# Mutating a nanobody against a bacterial nucleotidyltransferase domain protein

The target is a bacterial polymerase beta nucleotidyltransferase domain-containing protein.

Target sequence, possibly a single domain: MSASSREILAELKALLAHRFGEEVQQVMLFGSQSQGTATEDFDYDILVVLQHEYDWRKEKQIINACYHLDLKYDILTDVKVISLNELHSPKGQQPYIVNALQKGMSV

Starting nanobody, numbered sequentially rather than by an antibody scheme: QVQLVESGGGLVQAGGSLRLSCAASGRTFSIISTGWFRQAPGKEREFVAVVDSTERGPDYAHSVKGRFTISRDNAKNTVYLQMNSLKPEDTAVYYCAVLALDPDDPPHIYWGQGTQVTVSS

Folding the sequences together gives this model.
């Protein structure tokens, strides 16, 4: 991972922590593609793990906060949100969740 | 497609002011955030300012904070950069950029062609 990727992820975590506090448990960067041949529309795949259940308004707020960094750094992020409880459900068994937890970078 | 046209650049003496404008047009789109960037000769393009459609206030590069102000006029689909207390170091081509939702595609960043700002000492 390049230093710029780590810097972007750190700024994103700081931004989310400032706005949402302890609710934001973890922010992870993982790969934008699994095949290695497709045209990519996203530079960064982001997983945000929340401590508690959340509604659609909070999910939208988290995703919208990331757009600020997209333009600032000339990147495109694809942001997914999941709660700790959802990680224990079938939703946590989705391949991209498993990939993020096993191979992702966190700060 | 989103098309961006910058205007308001020019020559100004140090300590002066300029207001840049960026008009967005094109097919149906939703602009999520708008920013200004600049590129001086022989240097990489650098971030200047960004504002998005959320409740957050604008963000600025350290070198321009307190001197530059980004603002939006949603009715005119136009974004402005008010540049005060200009310094020779602010000389660059200034680019407008937007992050926009296209109904058919993921979000995409669109860039203007740039407007020259030259600050004489």
């Amino acid at each position: 991972m390049s230093a710029s990727s780590r810097e972007i992820l750190a700024e994103l975590k700081a931004l989310l922590a400032h706005r949402f506090g302890e609710e934001v448990q973890q922010v992870m960067l993982f790969g934008s593609q699994s095949q290695g041949t497709a045209t990519e529309d996203f530079d960064y795949d982001i997983l945000v793990v929340l401590q508690h259940e959340y509604d659609w308004r909070k999910e939208k707020q988290i995703i919208n906060a990331c757009y600020h960094l997209d333009l600032k750094y000339d990147i495109l992020t694809d942001v997914k949100v999941i709660s700790l409880n959802e990680l224990h459900s079938p939703k946590g068994q989705q391949p991209y969740i498993v990939n993020a937890l096993q191979k992702g970078m966190s700060v | 497609q989103v098309q961006l046209v910058e205007s308001g650049g020019g020559l100004v003496q140090a300590g002066g002011s300029l207001r840049l404008s960026c008009a967005a047009s094109g097919r149906t789109f939703s602009i999520i955030s708008t920013g200004w960037f600049r590129q001086a000769p022989g240097k990489e393009r650098e971030f200047v300012a960004v504002v998005d459609s959320t409740e957050r206030g604008p963000d600025y590069a350290h070198s321009v904070k307190g001197r530059f102000t980004i603002s939006r006029d949603n009715a005119k689909n136009t974004v402005y950069l008010q540049m005060n207390s200009l310094k020779p170091e602010d000389t660059a081509v200034y680019y407008c950029a937007v992050l926009a939702l296209d109904p058919d595609d993921p979000p995409h960043i669109y860039w203007g062609q740039g407007t020259q700002v030259t600050v004489s000492s």

Every structure and binding outcome here comes from computational prediction, not from measurement.

## Glycine 35 to serine

Is there room for a small side chain at this CDR1 position?

Result: Computed binding drops sharply. The nanobody's Gly35 just grazes target Leu71, and with serine the prediction cannot place the nanobody reliably. Glycine may leave space that the leucine needs.

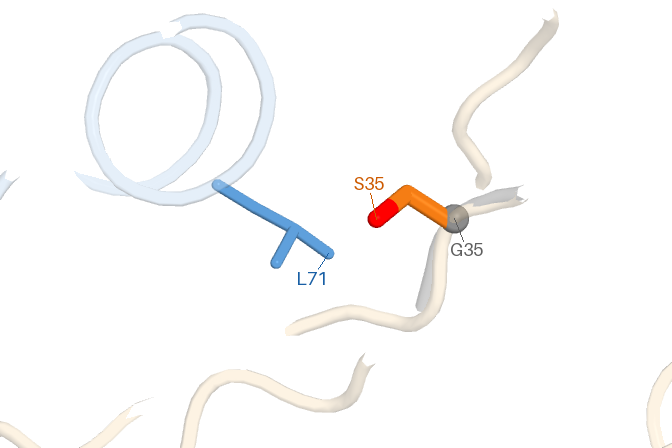
Glycine 35 to serine, overlaid on the earlier pose near target Leu71, with the old side chain gray, the new one orange and target residues blue. Throughout, dashed lines are the polar contacts of just the one model drawn; a bond that most other predictions lack is treated as absent in the text.

## Aspartate 59 to serine, leucine 99 to threonine, proline 107 to phenylalanine

What happens when one CDR2 and two CDR3 residues change together?

Result: The variant ranks far worse than the start. Asp59 originally hydrogen-bonds to target His68 and forms a salt bridge with Lys72, while Leu99 and Pro107 rest against target Tyr67 and Phe42, respectively. No dependable complex emerges, and any of the mutations could be responsible.

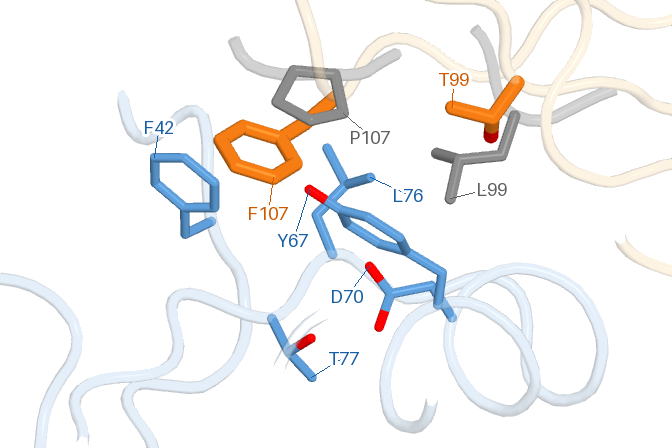
Leucine 99 to threonine and proline 107 to phenylalanine, overlaid on the earlier pose near target Phe42, Tyr67 and Leu76.

## Isoleucine 32 to leucine, valine 98 to asparagine

How does a reshaped CDR1 side chain combine with a more polar one in CDR3?

Result: The pair comes out far behind the start in the prediction. Beforehand, Ile32 leans on target Tyr67 and Val98 brushes target Leu71. The new contacts are uncertain, though asparagine may be too polar for this setting.

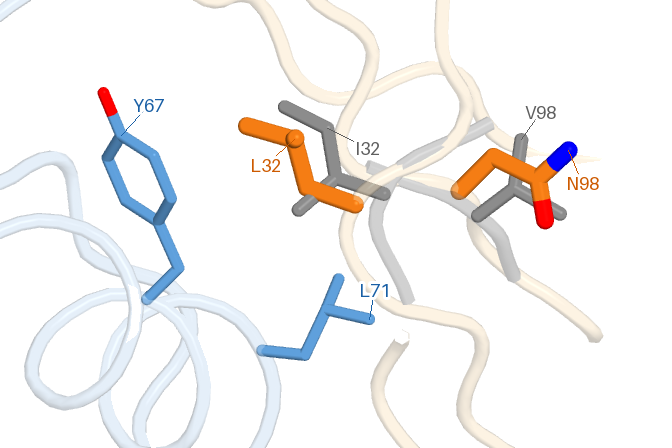
Isoleucine 32 to leucine and valine 98 to asparagine, with target Tyr67 and Leu71.

## Aspartate 59 to tyrosine, proline 106 to threonine, isoleucine 109 to glycine

What does an aromatic ring in CDR2 do alongside two CDR3 mutations?

Result: This variant heavily underperforms the start in silico, with no reliable placement. It removes the charge that pairs with target Lys72, the proline against target Asp41 and Phe42, and the isoleucine covering target Leu71, Asp74 and Leu76. Each is a plausible cost.

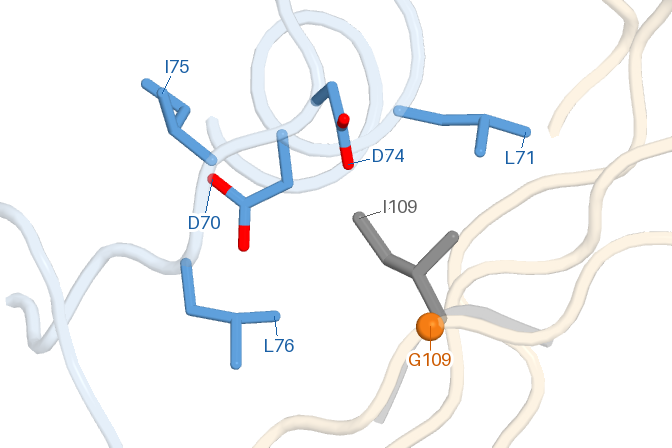
Isoleucine 109 to glycine, overlaid on the earlier pose near target Leu71, Asp74 and Leu76.

## Threonine 54 to serine

Does removing one methyl group from CDR2 matter?

Result: Computed binding is essentially unchanged, so the start remains the best design so far. Thr54 has no consistent partner, and Ser54 only skims target Arg19. Elsewhere, Asp59 and Trp111 lose their packing against target His68 and Asp74, with little net effect.

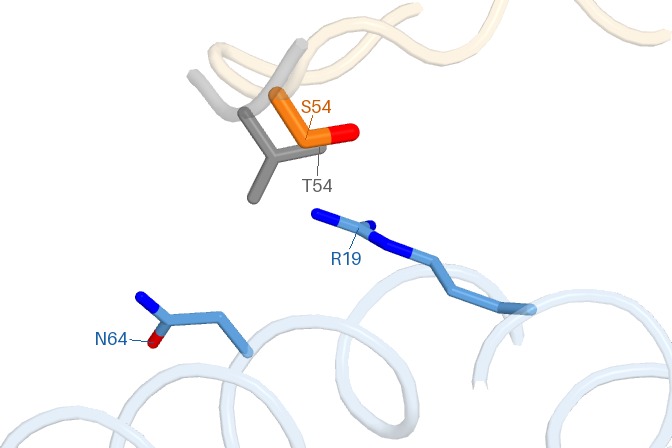
Threonine 54 to serine, with target Arg19 and Asn64.

## Alanine 97 to methionine

Can a longer side chain at the base of CDR3 add useful packing?

Result: The mutation is predicted to destabilize the complex severely, leaving no trustworthy arrangement. Like Gly35, Ala97 lightly touches target Leu71, and methionine probably crowds this spot.

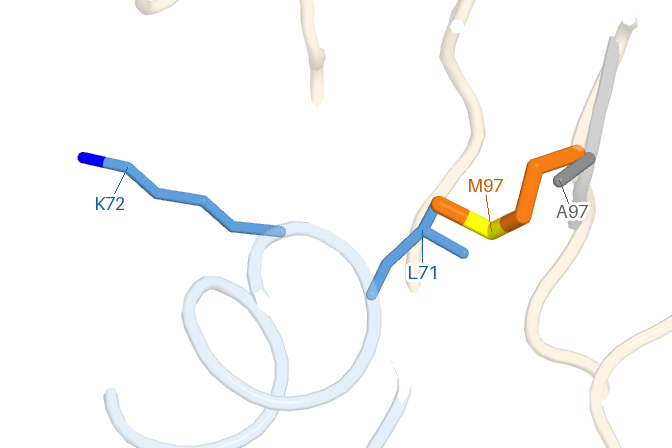
Alanine 97 to methionine, overlaid on the earlier pose near target Leu71 and Lys72.

## Serine 33 to valine, threonine 54 to serine, leucine 101 to arginine

What if Ser54 comes with mutations in CDR1 and CDR3?

Result: Computed binding goes up, and all three mutations are carried forward. Ser33 only grazes target Tyr67 and Leu71, whereas Val33 nestles against both and against His68. Arg101 hydrogen-bonds to target Tyr67, where Leu101 had no lasting contact. Val50 also gains packing against target Lys72, while Asp59 loses its packing against His68.

Valine's nonpolar branches seem well suited to this face of the target helix. Since Ser54 alone was neutral, the gain probably comes from Val33, Arg101 or both.

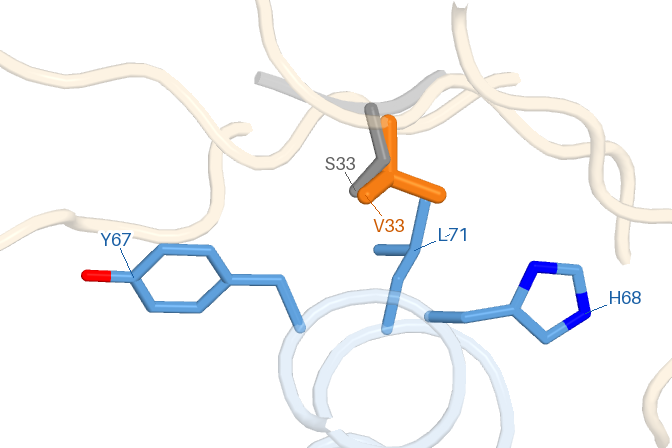
Serine 33 to valine, with target Tyr67, His68 and Leu71.

## Valine 33 to proline

Can a nonpolar ring do the same job in CDR1?

Result: Proline ranks far worse than the best design so far. Valine's fit against target Tyr67, His68 and Leu71 gives way to an unresolved complex. Proline restricts the backbone and lacks an amide hydrogen, so it may distort the loop.

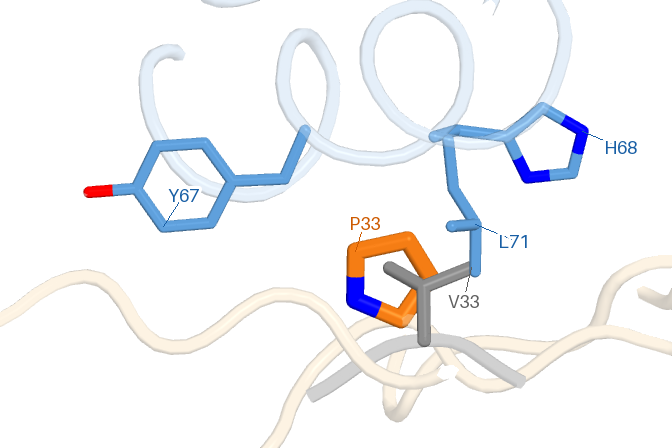
Valine 33 to proline, with target Tyr67, His68 and Leu71.

## Aspartate 52 to glycine, alanine 97 to asparagine

What follows from removing a CDR2 side chain and enlarging one in CDR3?

Result: Computed binding falls steeply, and the nanobody's position becomes uncertain. Glycine cannot reproduce the side-chain hydrogen bonding available to Asp52, which bonds to target His68. Asn97 may also crowd target Leu71, but the effects cannot be separated.

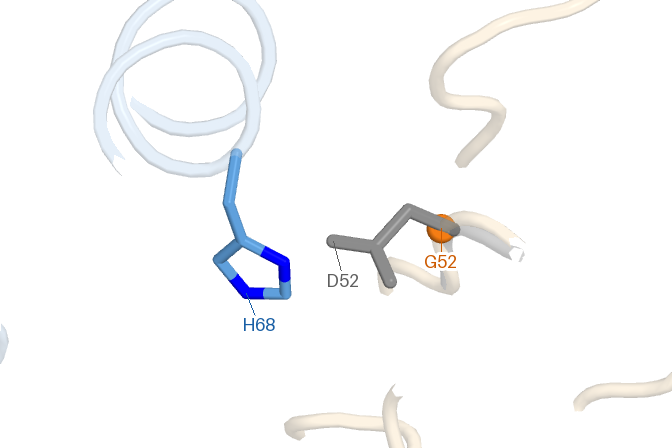
Aspartate 52 to glycine, overlaid on the earlier pose near target His68.

## Threonine 34 to isoleucine, arginine 56 to aspartate

How does a charge reversal in CDR2 fare with a more hydrophobic CDR1?

Result: The variant comes out ahead in the prediction and becomes the best design so far. Arg56 lay against target Leu15 and His68. Asp56 instead hydrogen-bonds to target His18 and settles against Arg19 in a salt bridge, and Ser54 gains a hydrogen bond to that same arginine.

Position 34 only brushes target Leu71 either way, and Val50, Leu99 and Pro106 each lose some packing. Charge pairing is the likelier explanation, although Ile34 could contribute indirectly.

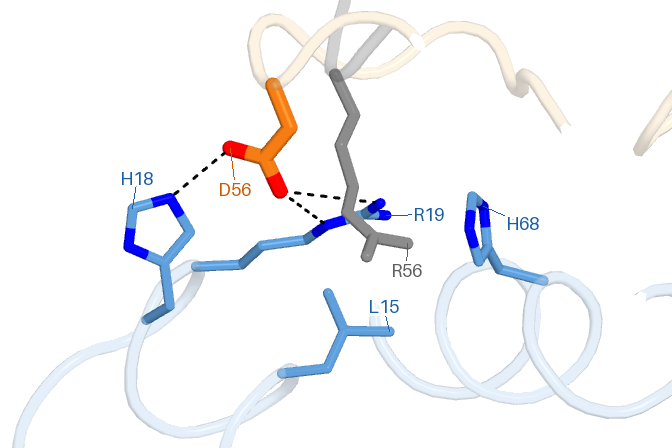
Arginine 56 to aspartate, with target Leu15, His18, Arg19 and His68.

## Isoleucine 32 to phenylalanine, aspartate 56 to arginine

What if arginine returns, accompanied by an aromatic residue in CDR1?

Result: Computed binding goes down. Phe32 meets target Asn64 and Tyr67 just as isoleucine did. Arg56 gives up the salt bridge and the bond to target His18, and puts a positive charge beside target Arg19. Val50 and Leu99 recover some packing, but the charge mismatch probably outweighs it.

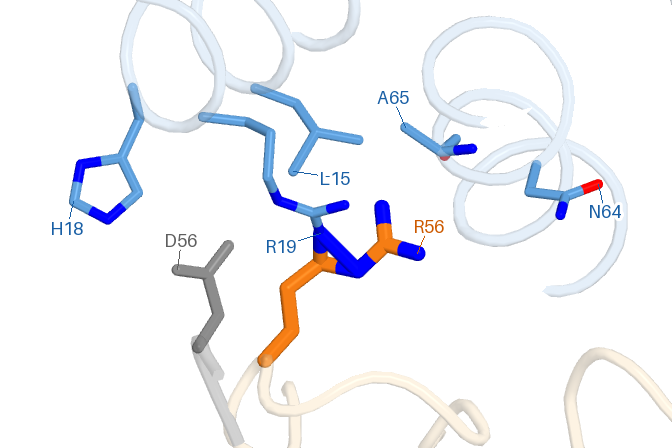
Aspartate 56 to arginine, with target Leu15, His18 and Arg19.

## Isoleucine 32 to lysine

Does a flexible, charged side chain suit this CDR1 position?

Result: Lysine outperforms isoleucine in silico and joins the best design so far. It stays against target Tyr67 but no longer packs against Asn64, while Leu99 regains contact with target Asp70. These small shifts do not clearly explain the gain.

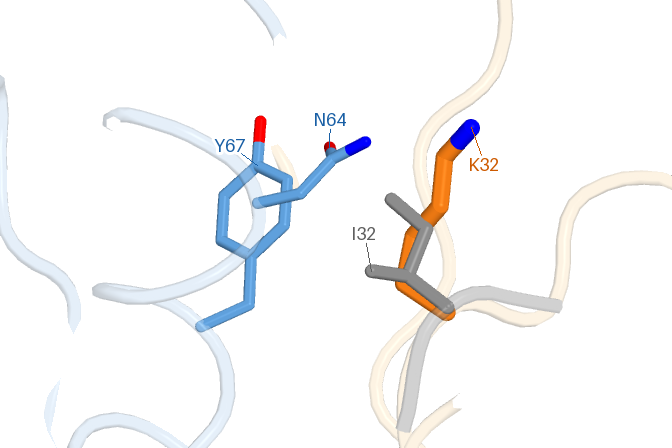
Isoleucine 32 to lysine, with target Asn64 and Tyr67.

## Valine 33 to proline, aspartate 52 to asparagine, leucine 99 to threonine

How does the design respond to a mutation in each CDR?

Result: It ranks far worse, with no credible bound arrangement. The mutations replace Val33 on the target helix, Leu99 against target Tyr67 and Asp70, and Asp52, which by now pairs with target Arg19 as well as bonding to His68. Pro33 was very costly alone, so this says little about the others.

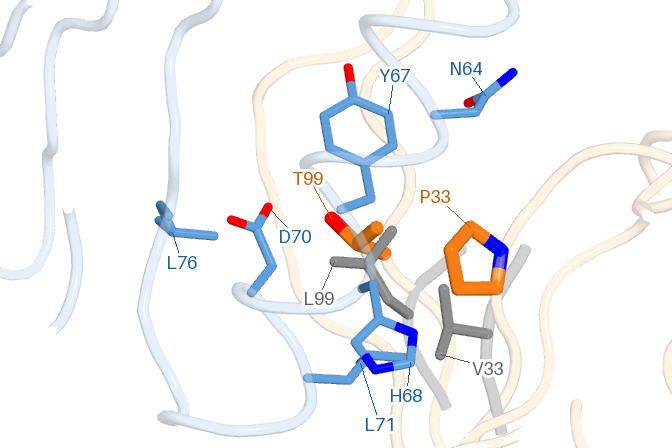
Valine 33 to proline and leucine 99 to threonine, with target Tyr67, His68, Asp70 and Leu71.

## Aspartate 56 to threonine, aspartate 59 to glutamine

Can neutral polar residues stand in for two CDR2 acids?

Result: The variant lands far behind in the prediction. Thr56 hydrogen-bonds to target Arg19 but loses the salt bridge and the bond to His18. Gln59 hardly reaches target His68 or Lys72, and Val50 and Ser54 lose contacts too. Removing Asp59's like-charge encounter with target Glu11 apparently cannot repay these losses.

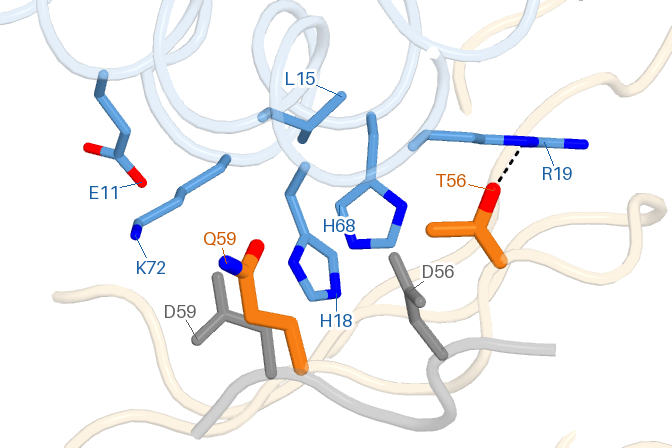
Aspartate 56 to threonine and aspartate 59 to glutamine, with target Glu11, His18, Arg19, His68 and Lys72.

## Aspartate 52 to asparagine, leucine 99 to phenylalanine

What comes of neutralizing a CDR2 charge while adding bulk to CDR3?

Result: The pair is predicted to destabilize the complex strongly. Phe99 keeps leucine's contacts with target Tyr67 and Asp70 and extends to Leu71 and Leu76. Asn52, however, loses the salt bridge to target Arg19 and the hydrogen bond to His68, while Ser54 and Asp56 also lose hydrogen bonds. The weakened polar network may outweigh the extra packing, or the larger ring may itself shift the interface.

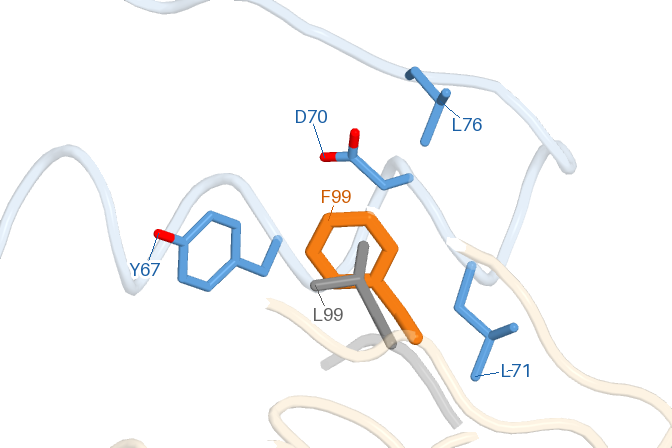
Leucine 99 to phenylalanine, with target Tyr67, Asp70, Leu71 and Leu76.

## Glycine 35 to methionine, arginine 101 to histidine

How does a long nonpolar residue in CDR1 work with histidine in CDR3?

Result: Computed binding plunges, and no reliable complex emerges. Histidine may not reach target Tyr67 to hydrogen-bond as arginine does. Methionine probably fills the space that Gly35 leaves beside target Leu71, consistent with the serine variant.

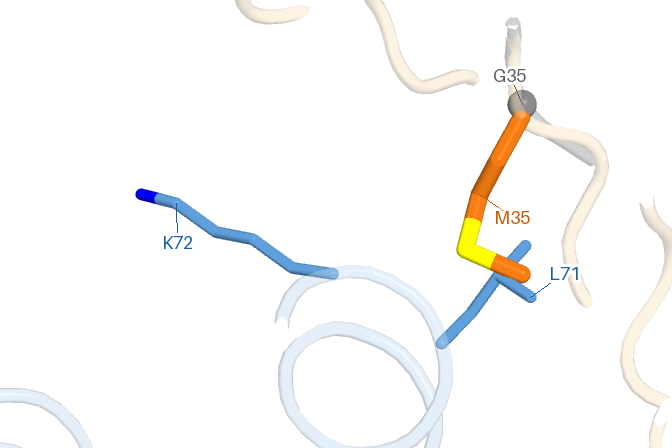
Glycine 35 to methionine, overlaid on the earlier pose near target Leu71 and Lys72.

## The final design

The best design overall is the variant that introduces Lys32, and its predicted binding is far better than the start's. It carries isoleucine 32 to lysine, serine 33 to valine, threonine 34 to isoleucine, threonine 54 to serine, arginine 56 to aspartate and leucine 101 to arginine. Its interface is modelled with confidence.

Final sequence: QVQLVESGGGLVQAGGSLRLSCAASGRTFSIKVIGWFRQAPGKEREFVAVVDSSEDGPDYAHSVKGRFTISRDNAKNTVYLQMNSLKPEDTAVYYCAVLARDPDDPPHIYWGQGTQVTVSS

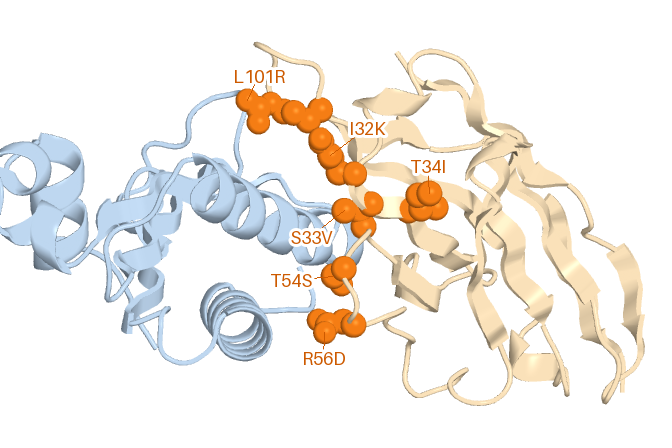
The final complex, with the target pale blue, the nanobody pale orange and side chains that differ from the start as orange spheres.

## What this target wants from a binder

The predictions favor close packing around target Tyr67 and Leu71, supplied by the nanobody's nonpolar Val33, Phe37, Leu99, Pro107 and Ile109. The tyrosine also accepts long, charged neighbors, with Lys32 lying against it and Arg101 forming a hydrogen bond.

In CDR2, they favor acids facing the target's basic residues and histidines. Asp52 and Asp56 pair with target Arg19, supported by Ser54, and Asp59 pairs with target Lys72. The same acids hydrogen-bond to target His18 or His68. In the framework, Arg45 and Trp111 meet target Asp74 and Phe47 meets target Lys72, though no variant tests these positions.

The predictions argue against enlarging Gly35 or Ala97 and against proline at position 33. Variants that remove the CDR2 acids also fall behind, although each carries several mutations. The favored binder covers the target helix, matches the neighboring charges and leaves room for target Leu71.